Engineer: The target is a bacterial AraC effector-binding domain-containing protein: MKHEVRLEASTGSSVAVVHRQATRPQLGAVVQAACGVVWNTLRAAQVAGVGRHVAIYWDDTIRLDVGAEVAEPFAGAGEVVGATLPRGMTAAATHVGPYDQLGGAHQAIQAWCSANGRPLAGPSWEIYGHWQNEWNADPTLIRTDVYYLLADSAS

The starting minibinder is: MFKFLKGYSPEIIELAEDAHDDFVENGYIEEDLEAMDDETRNEFYFALGVLIAAVIYWNYFRNR

In silico complex, binder last:
């Protein structure tokens, strides 16, 4: 599957996230617990306008934020904090298909940036499309958008 | 069983089943996925998608 890489400005959408750091062996358990914390906290606080889920990867360590878009700035509750997605120009791709093929979108963006002389700033993130009932039976329809912040947008 | 994971490795399928069991044990969802309203079920699939995507990416693509 070929991924088309595009330039897209990130305006810093509002999110509600938890911060986590893990080692590779801990990753499944850490992310699972993070998803539970976000789920429980946002439902208990009755946050309106919860949108697409996000995962933000801050650097080459396993330091990530997990959460969701929110319609209005979230004040915070427990471990879940209000934040914004990184602002600036991004190299981005849309992946339509199974999650186990997402690596292709990441690789396409990295290859494109290298070929076009566009250095990466560090952060990258995935935004998971709102789940559709047909996606369980047909994972070729699943939509995930992948973003990489570009360093030259800060110059 | 999660149909969208058909053909995935046993380790990934077990991770998804463990997440489902954990959410049920904590009272976040019902054991029968079809007994939940669409909103709750779709939010669980959201959480599962994040879990699976993050684990696959870090274990197979970023973690060298």
């Amino acid at each position: 599957m070929k991924h088309e890489v595009r330039l897209e400005a990130s305006t810093g959408s509002s999110v509600a996230v938890v911060h986590r750091q893990a080692t590779r062996p801990q990753l499944g358990a850490v992310v699972q617990a993070a998803c539970g914390v976000v789920w429980n906290t946002l439902r208990a606080a009755q946050v309106a306008g919860v949108g697409r889920h996000v995962a933000i990867y801050w650097d080459d360590t396993i330091r990530l934020d997990v959460g969701a878009e929110v319609a209005e700035p979230f004040a915070g509750a427990g471990e879940v904090v209000g934040a914004t997605l990184p602002r600036g120009m991004t190299a981005a791709a849309t992946h339509v298909g199974p999650y186990d093929q997402l690596g292709g979108a990441h690789q396409a963006i990295q290859a494109w940036c290298s070929a076009n002389g566009r250095p990466l700033a560090g952060p990258s993130w995935e935004i998971y499309g709102h789940w559709q009932n047909e996606w369980n039976a047909d994972p070729t329809l699943i939509r995930t958008d992948v973003y990489y912040l570009l360093a030259d947008s800060a110059s | 069983m999660f149909k969208f994971l058909k053909g995935y490795s046993p380790e990934i399928i077990e991770l998804a089943e463990d997440a489902h069991d954990d959410f049920v044990e904590n009272g976040y969802i019902e054991e029968d996925l079809e007994a939940m309203d669409d909103e709750t079920r779709n939010e669980f699939y959201f959480a599962l998608g994040v879990l699976i995507a993050a684990v696959i990416y870090w274990n197979y693509f970023r973690n060298r």

Analyst: Every structure and change in binding described here is predicted, not measured.

Engineer: Does Y8→F/L15→V undermine what the starting template does well?

Analyst: Yes, predicted binding is far worse. The binder's loop residue Y8 hydrogen-bonds to the backbone of target Y99 and D100, while L15, in its first helix, rests against target G28. The edits remove a hydroxyl and shorten a side chain, but no reliable pose emerges, and neither can be blamed alone.

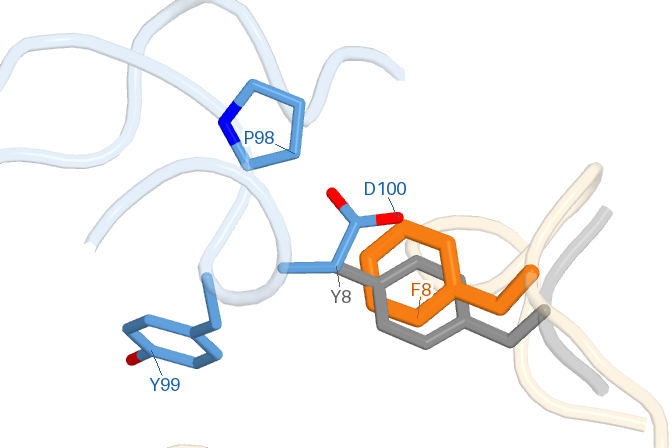
Y8→F beside target P98, Y99 and D100, with the old side chain gray, the new orange and target residues blue. Throughout, dashed lines are the polar contacts of just the one model drawn; only those that persist from model to model count as bonds in the text.

Engineer: Would a K3→Q/F44→Q design lose grip?

Analyst: Yes, its modelled grip loosens sharply. Binder K3, in the opening loop, contacts target N136 and A137, and F44, in the second helix, lies against target W39. Losing that aromatic pairing could be costly, but the edits come together and the new pose is too uncertain to interpret.

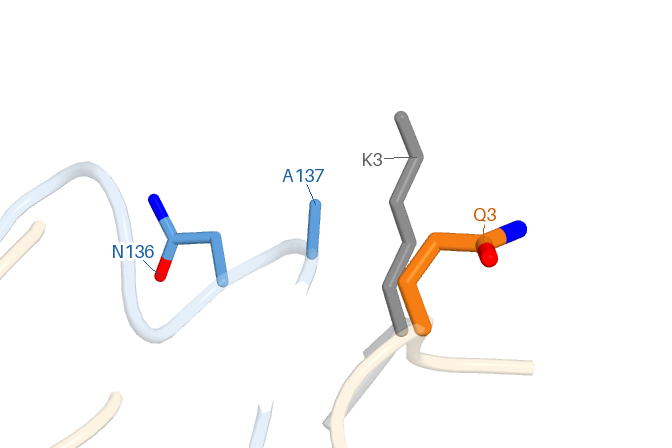
K3→Q beside target N136 and A137.

Engineer: What does A54→P do to the strength of the complex?

Analyst: Nothing notable is predicted, so the template stands. Alanine in the second helix touches target V31, whereas proline meets target Y57 and L64. Proline usually strains a helix, yet here a few contacts shift or disappear without evident cost.

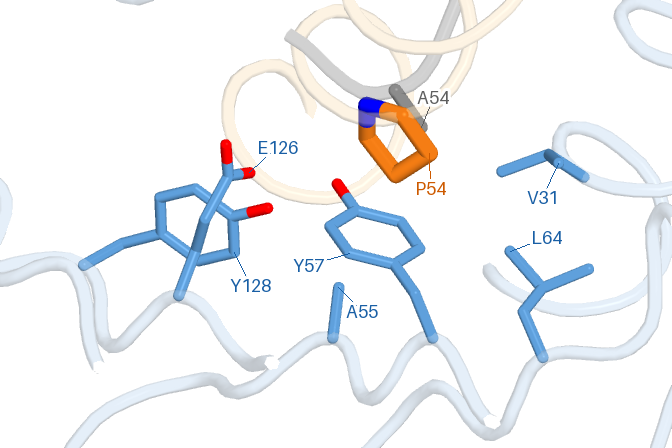
A54→P among target V31, Y57 and L64.

Engineer: Would the binder bind better or worse after F46→Q?

Analyst: Far better, by prediction, and this becomes the template. Phenylalanine in the second helix contacts target H53, G129 and H130. Glutamine keeps H53 and reaches target Y128 and W131 instead. A slimmer, polar side chain probably suits these rings, which all carry hydrogen-bonding groups.

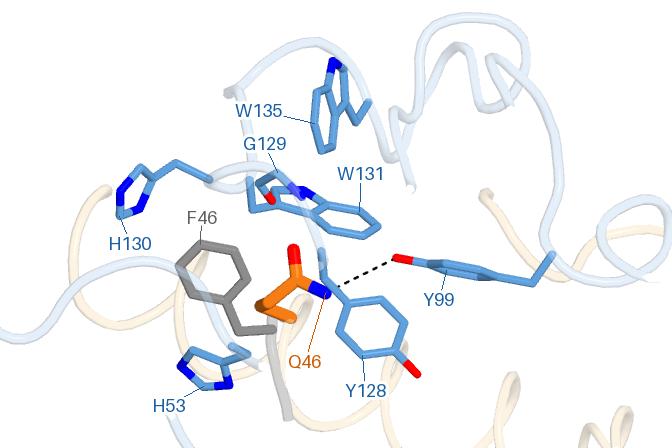
F46→Q among target H53, Y128, G129, H130 and W131.

Engineer: Does Y28→F weaken the interaction?

Analyst: No, the computed interaction is essentially unaffected, and the edit is not kept. Either ring, in the loop between the binder's helices, covers target G36, W39 and N40, so the hydroxyl seems dispensable.

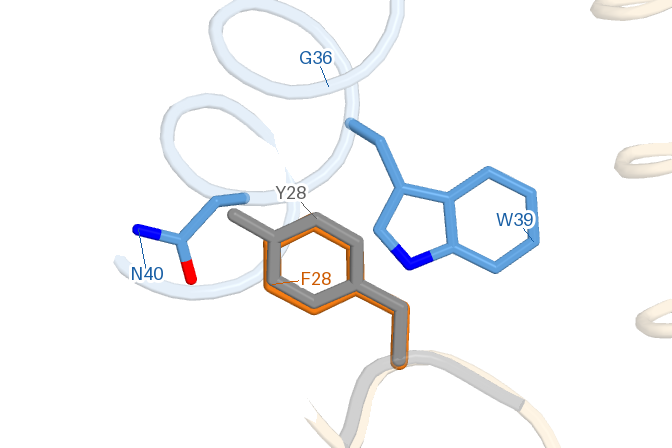
Y28→F beside target G36, W39 and N40.

Engineer: Is Y8→F alone better, worse or a tie?

Analyst: A predicted tie, so tyrosine stays. Phenylalanine gives up the hydrogen bonds to the backbone of target Y99 and D100 but lies against both residues. That casts suspicion on L15→V, or the combination, in the earlier loss, although the template has since changed.

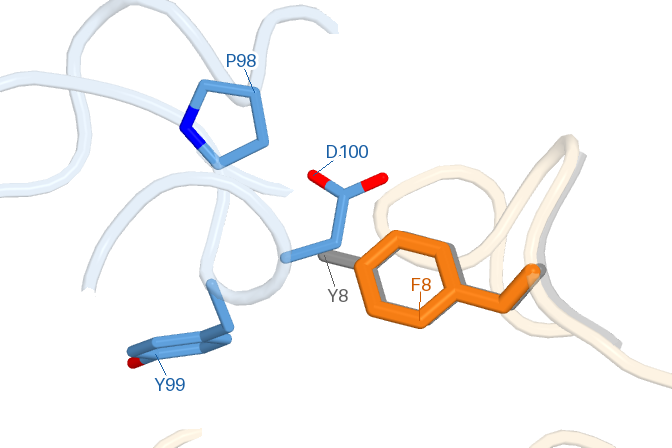
Y8→F beside target P98, Y99 and D100.

Engineer: Does W58→F undermine the template's strengths?

Analyst: No, it keeps pace in the predictions, without replacing the template. Late in the second helix, tryptophan contacts target L27, Y57, D60, T61 and I62. Phenylalanine drops D60 and T61 but adds target L64 and a backbone hydrogen bond to target R24, which may compensate.

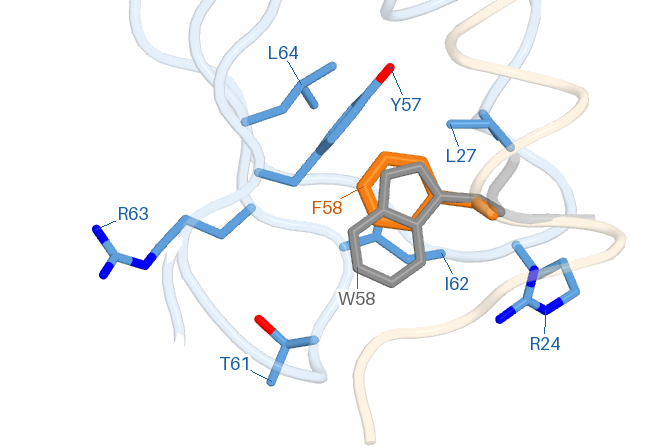
W58→F among target R24, L27, Y57, I62 and L64.

Engineer: If D18→L were made, would it lose grip?

Analyst: No, its expected grip stays the same, as does the template. Both side chains at this first-helix position only graze target Q32, so leucine probably has little to bury itself against.

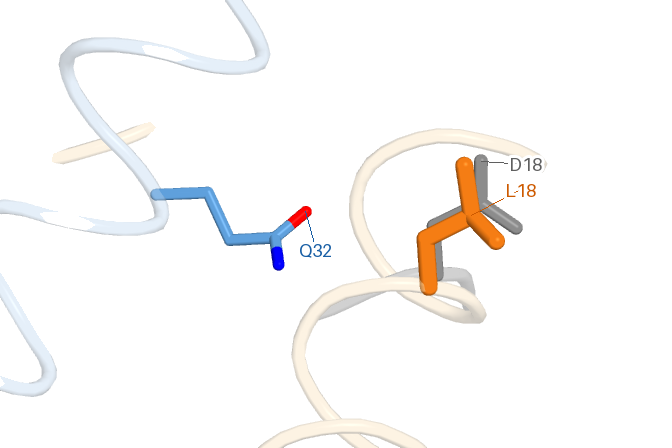
D18→L near target Q32.

Engineer: What does F23→M/F61→M do to the complex?

Analyst: It weakens the modelled complex. Binder F23, in the first helix, covers target C35, G36 and W39, while methionine retains only W39. Position 61, in the second helix, touches target G103 either way. The lost coverage at 23 is the likelier cause, though that edit is not isolated.

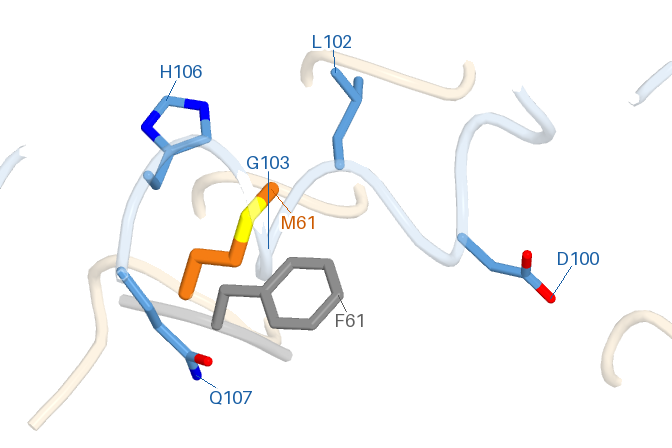
F61→M near target G103, H106 and Q107.

Engineer: Is binding better or worse after D38→A/E43→Q?

Analyst: Neither, it is predicted to be similar, and both edits are dropped. In the second helix, alanine forfeits D38's hydrogen bond to target N133. Glutamine at 43 stays against target W39 and switches its hydrogen bond from target H53 to target R43, which binder T40 now also bonds. These changes may balance out.

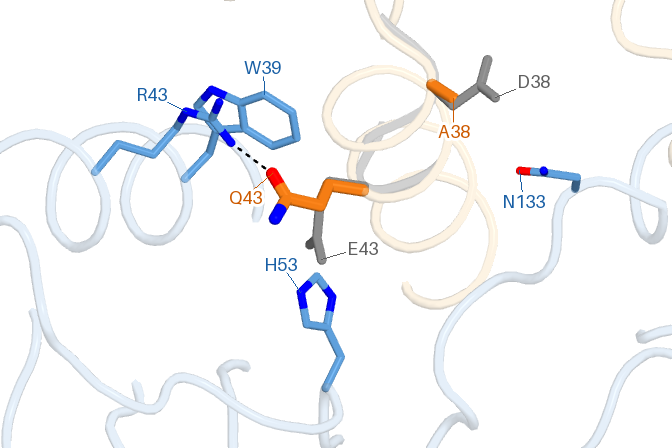
D38→A/E43→Q with target W39, R43, H53 and N133.

Engineer: Does D38→H/W58→H weaken the interaction?

Analyst: No, computed binding hardly moves, so the template holds. Histidine at 38 loses the bond to target N133. Histidine at 58 keeps target L27, Y57 and I62 but loses D60 and T61. Binder R62's salt bridge to target D60 also goes, while binder V50 gains target V66. A smaller ring again seems adequate at 58.

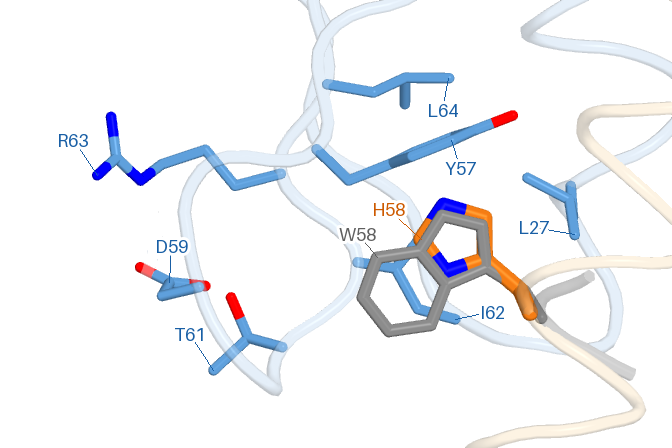
W58→H among target L27, Y57 and I62.

Engineer: How would you tag G49→M: better, worse or tie?

Analyst: Worse, as predicted binding goes. Glycine in the second helix only brushes target Y99 and Y128, whereas methionine presses against both, plus target W131 and W135. Binder F4 loses target P139, but other contacts appear. The contacts alone don't explain the decline, though crowding is possible.

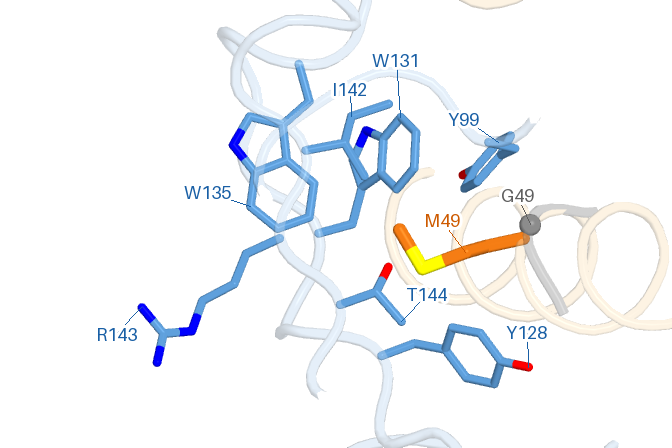
G49→M among target Y99, Y128, W131 and W135.

Engineer: Does A19→S undermine the template?

Analyst: No, it is expected to keep pace, and is not adopted. Both residues sit against target Q32 from the first helix. The serine design adds a backbone hydrogen bond there, with no apparent benefit.

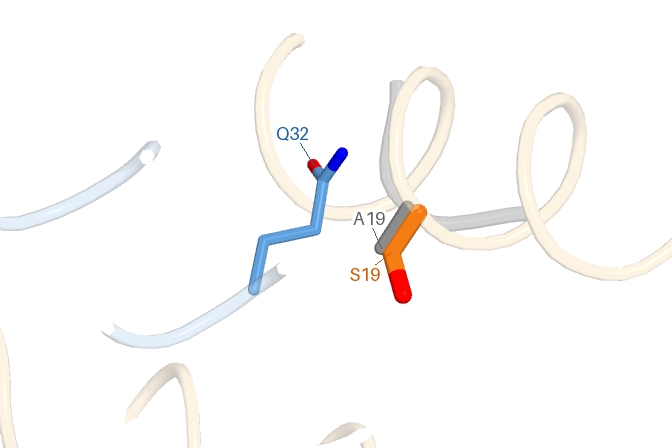
A19→S beside target Q32.

Engineer: Would a D22→Y design lose grip?

Analyst: No, its predicted grip tightens, making it the template. Aspartate in the first helix scarcely reaches target Q32, while tyrosine lies across Q32 and A33, probably burying more of that target helix. Binder A19 loses its contact with Q32, but binder D18 gains a backbone hydrogen bond to it, and binder L51 and I52 pick up target G28 and Y99, respectively.

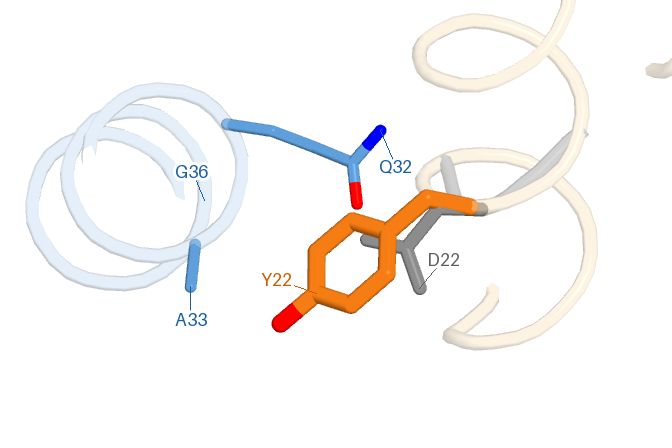
D22→Y beside target Q32, A33 and G36.

Engineer: What does N26→K/A47→Y do to the strength of the complex?

Analyst: It strengthens the modelled complex, and both edits join the template. Position 26, in the first helix, has no lasting target contact before or after. In the second helix, A47 just skims target C35 and H53, whereas tyrosine engages both, plus target V38 and W39. Binder Q46 also gains a hydrogen bond to target Y99, while binder V50 loses target H53. Tyrosine plausibly fills spare room, but its effect cannot be separated from lysine's.

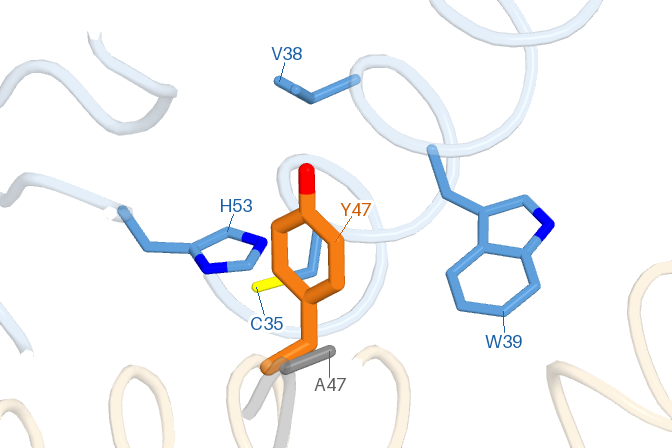
A47→Y among target C35, V38, W39 and H53.

Engineer: Would binding be better or worse after F23→M/F61→P?

Analyst: Worse, according to the prediction. Methionine at 23 again loses target C35 and G36. Binder F61 now contacts target G103, H106 and Q107, all lost with proline, which may also disturb the helix. Binder Y47 slips off target V38 and H53 too. Both designs containing F23→M decline, but both also alter F61, so the cause stays unresolved.

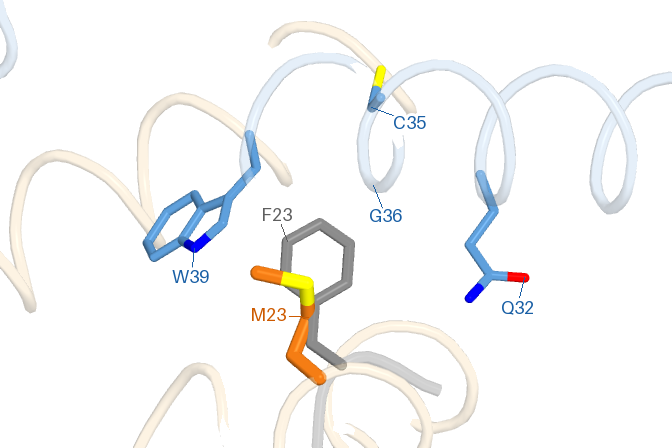
F23→M beside target C35, G36 and W39.

Engineer: Which design is best overall?

Analyst: The one carrying D22→Y/N26→K/F46→Q/A47→Y, which has a confidently modelled interface and is predicted to bind far better than the start: MFKFLKGYSPEIIELAEDAHDYFVEKGYIEEDLEAMDDETRNEFYQYLGVLIAAVIYWNYFRNR

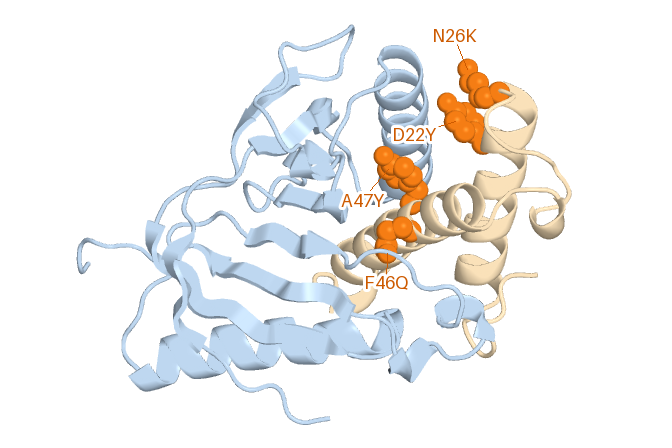
The whole final complex, with the target pale blue, the binder pale orange and side chains that differ from the start as orange spheres.

Engineer: What does this target want from a binder?

Analyst: The predictions favor aromatic coverage of the target helix running through Q32, C35 and W39, supplied by binder Y22, F23, Y28, F44 and Y47. Among these, only Y22 has a gain shown on its own. Beside target H53, Y99, Y128 and W131, they strongly favor polar glutamine over phenylalanine at binder position 46.

The modelled interface also rests on binder F4 against target W131 and N136, L15 against target G28, and F61 against target G103, H106 and Q107. Binder positions 8 and 28 accept tyrosine or phenylalanine, and 58 tolerates smaller rings. Several individual hydrogen bonds, and the salt bridge from binder R62, appear expendable.

The predictions argue for keeping glycine at binder position 49, where methionine adds contact yet fares worse. They also disfavor replacing the binder's F23 and F61 rings together, and most strongly the pairs Y8→F/L15→V and K3→Q/F44→Q.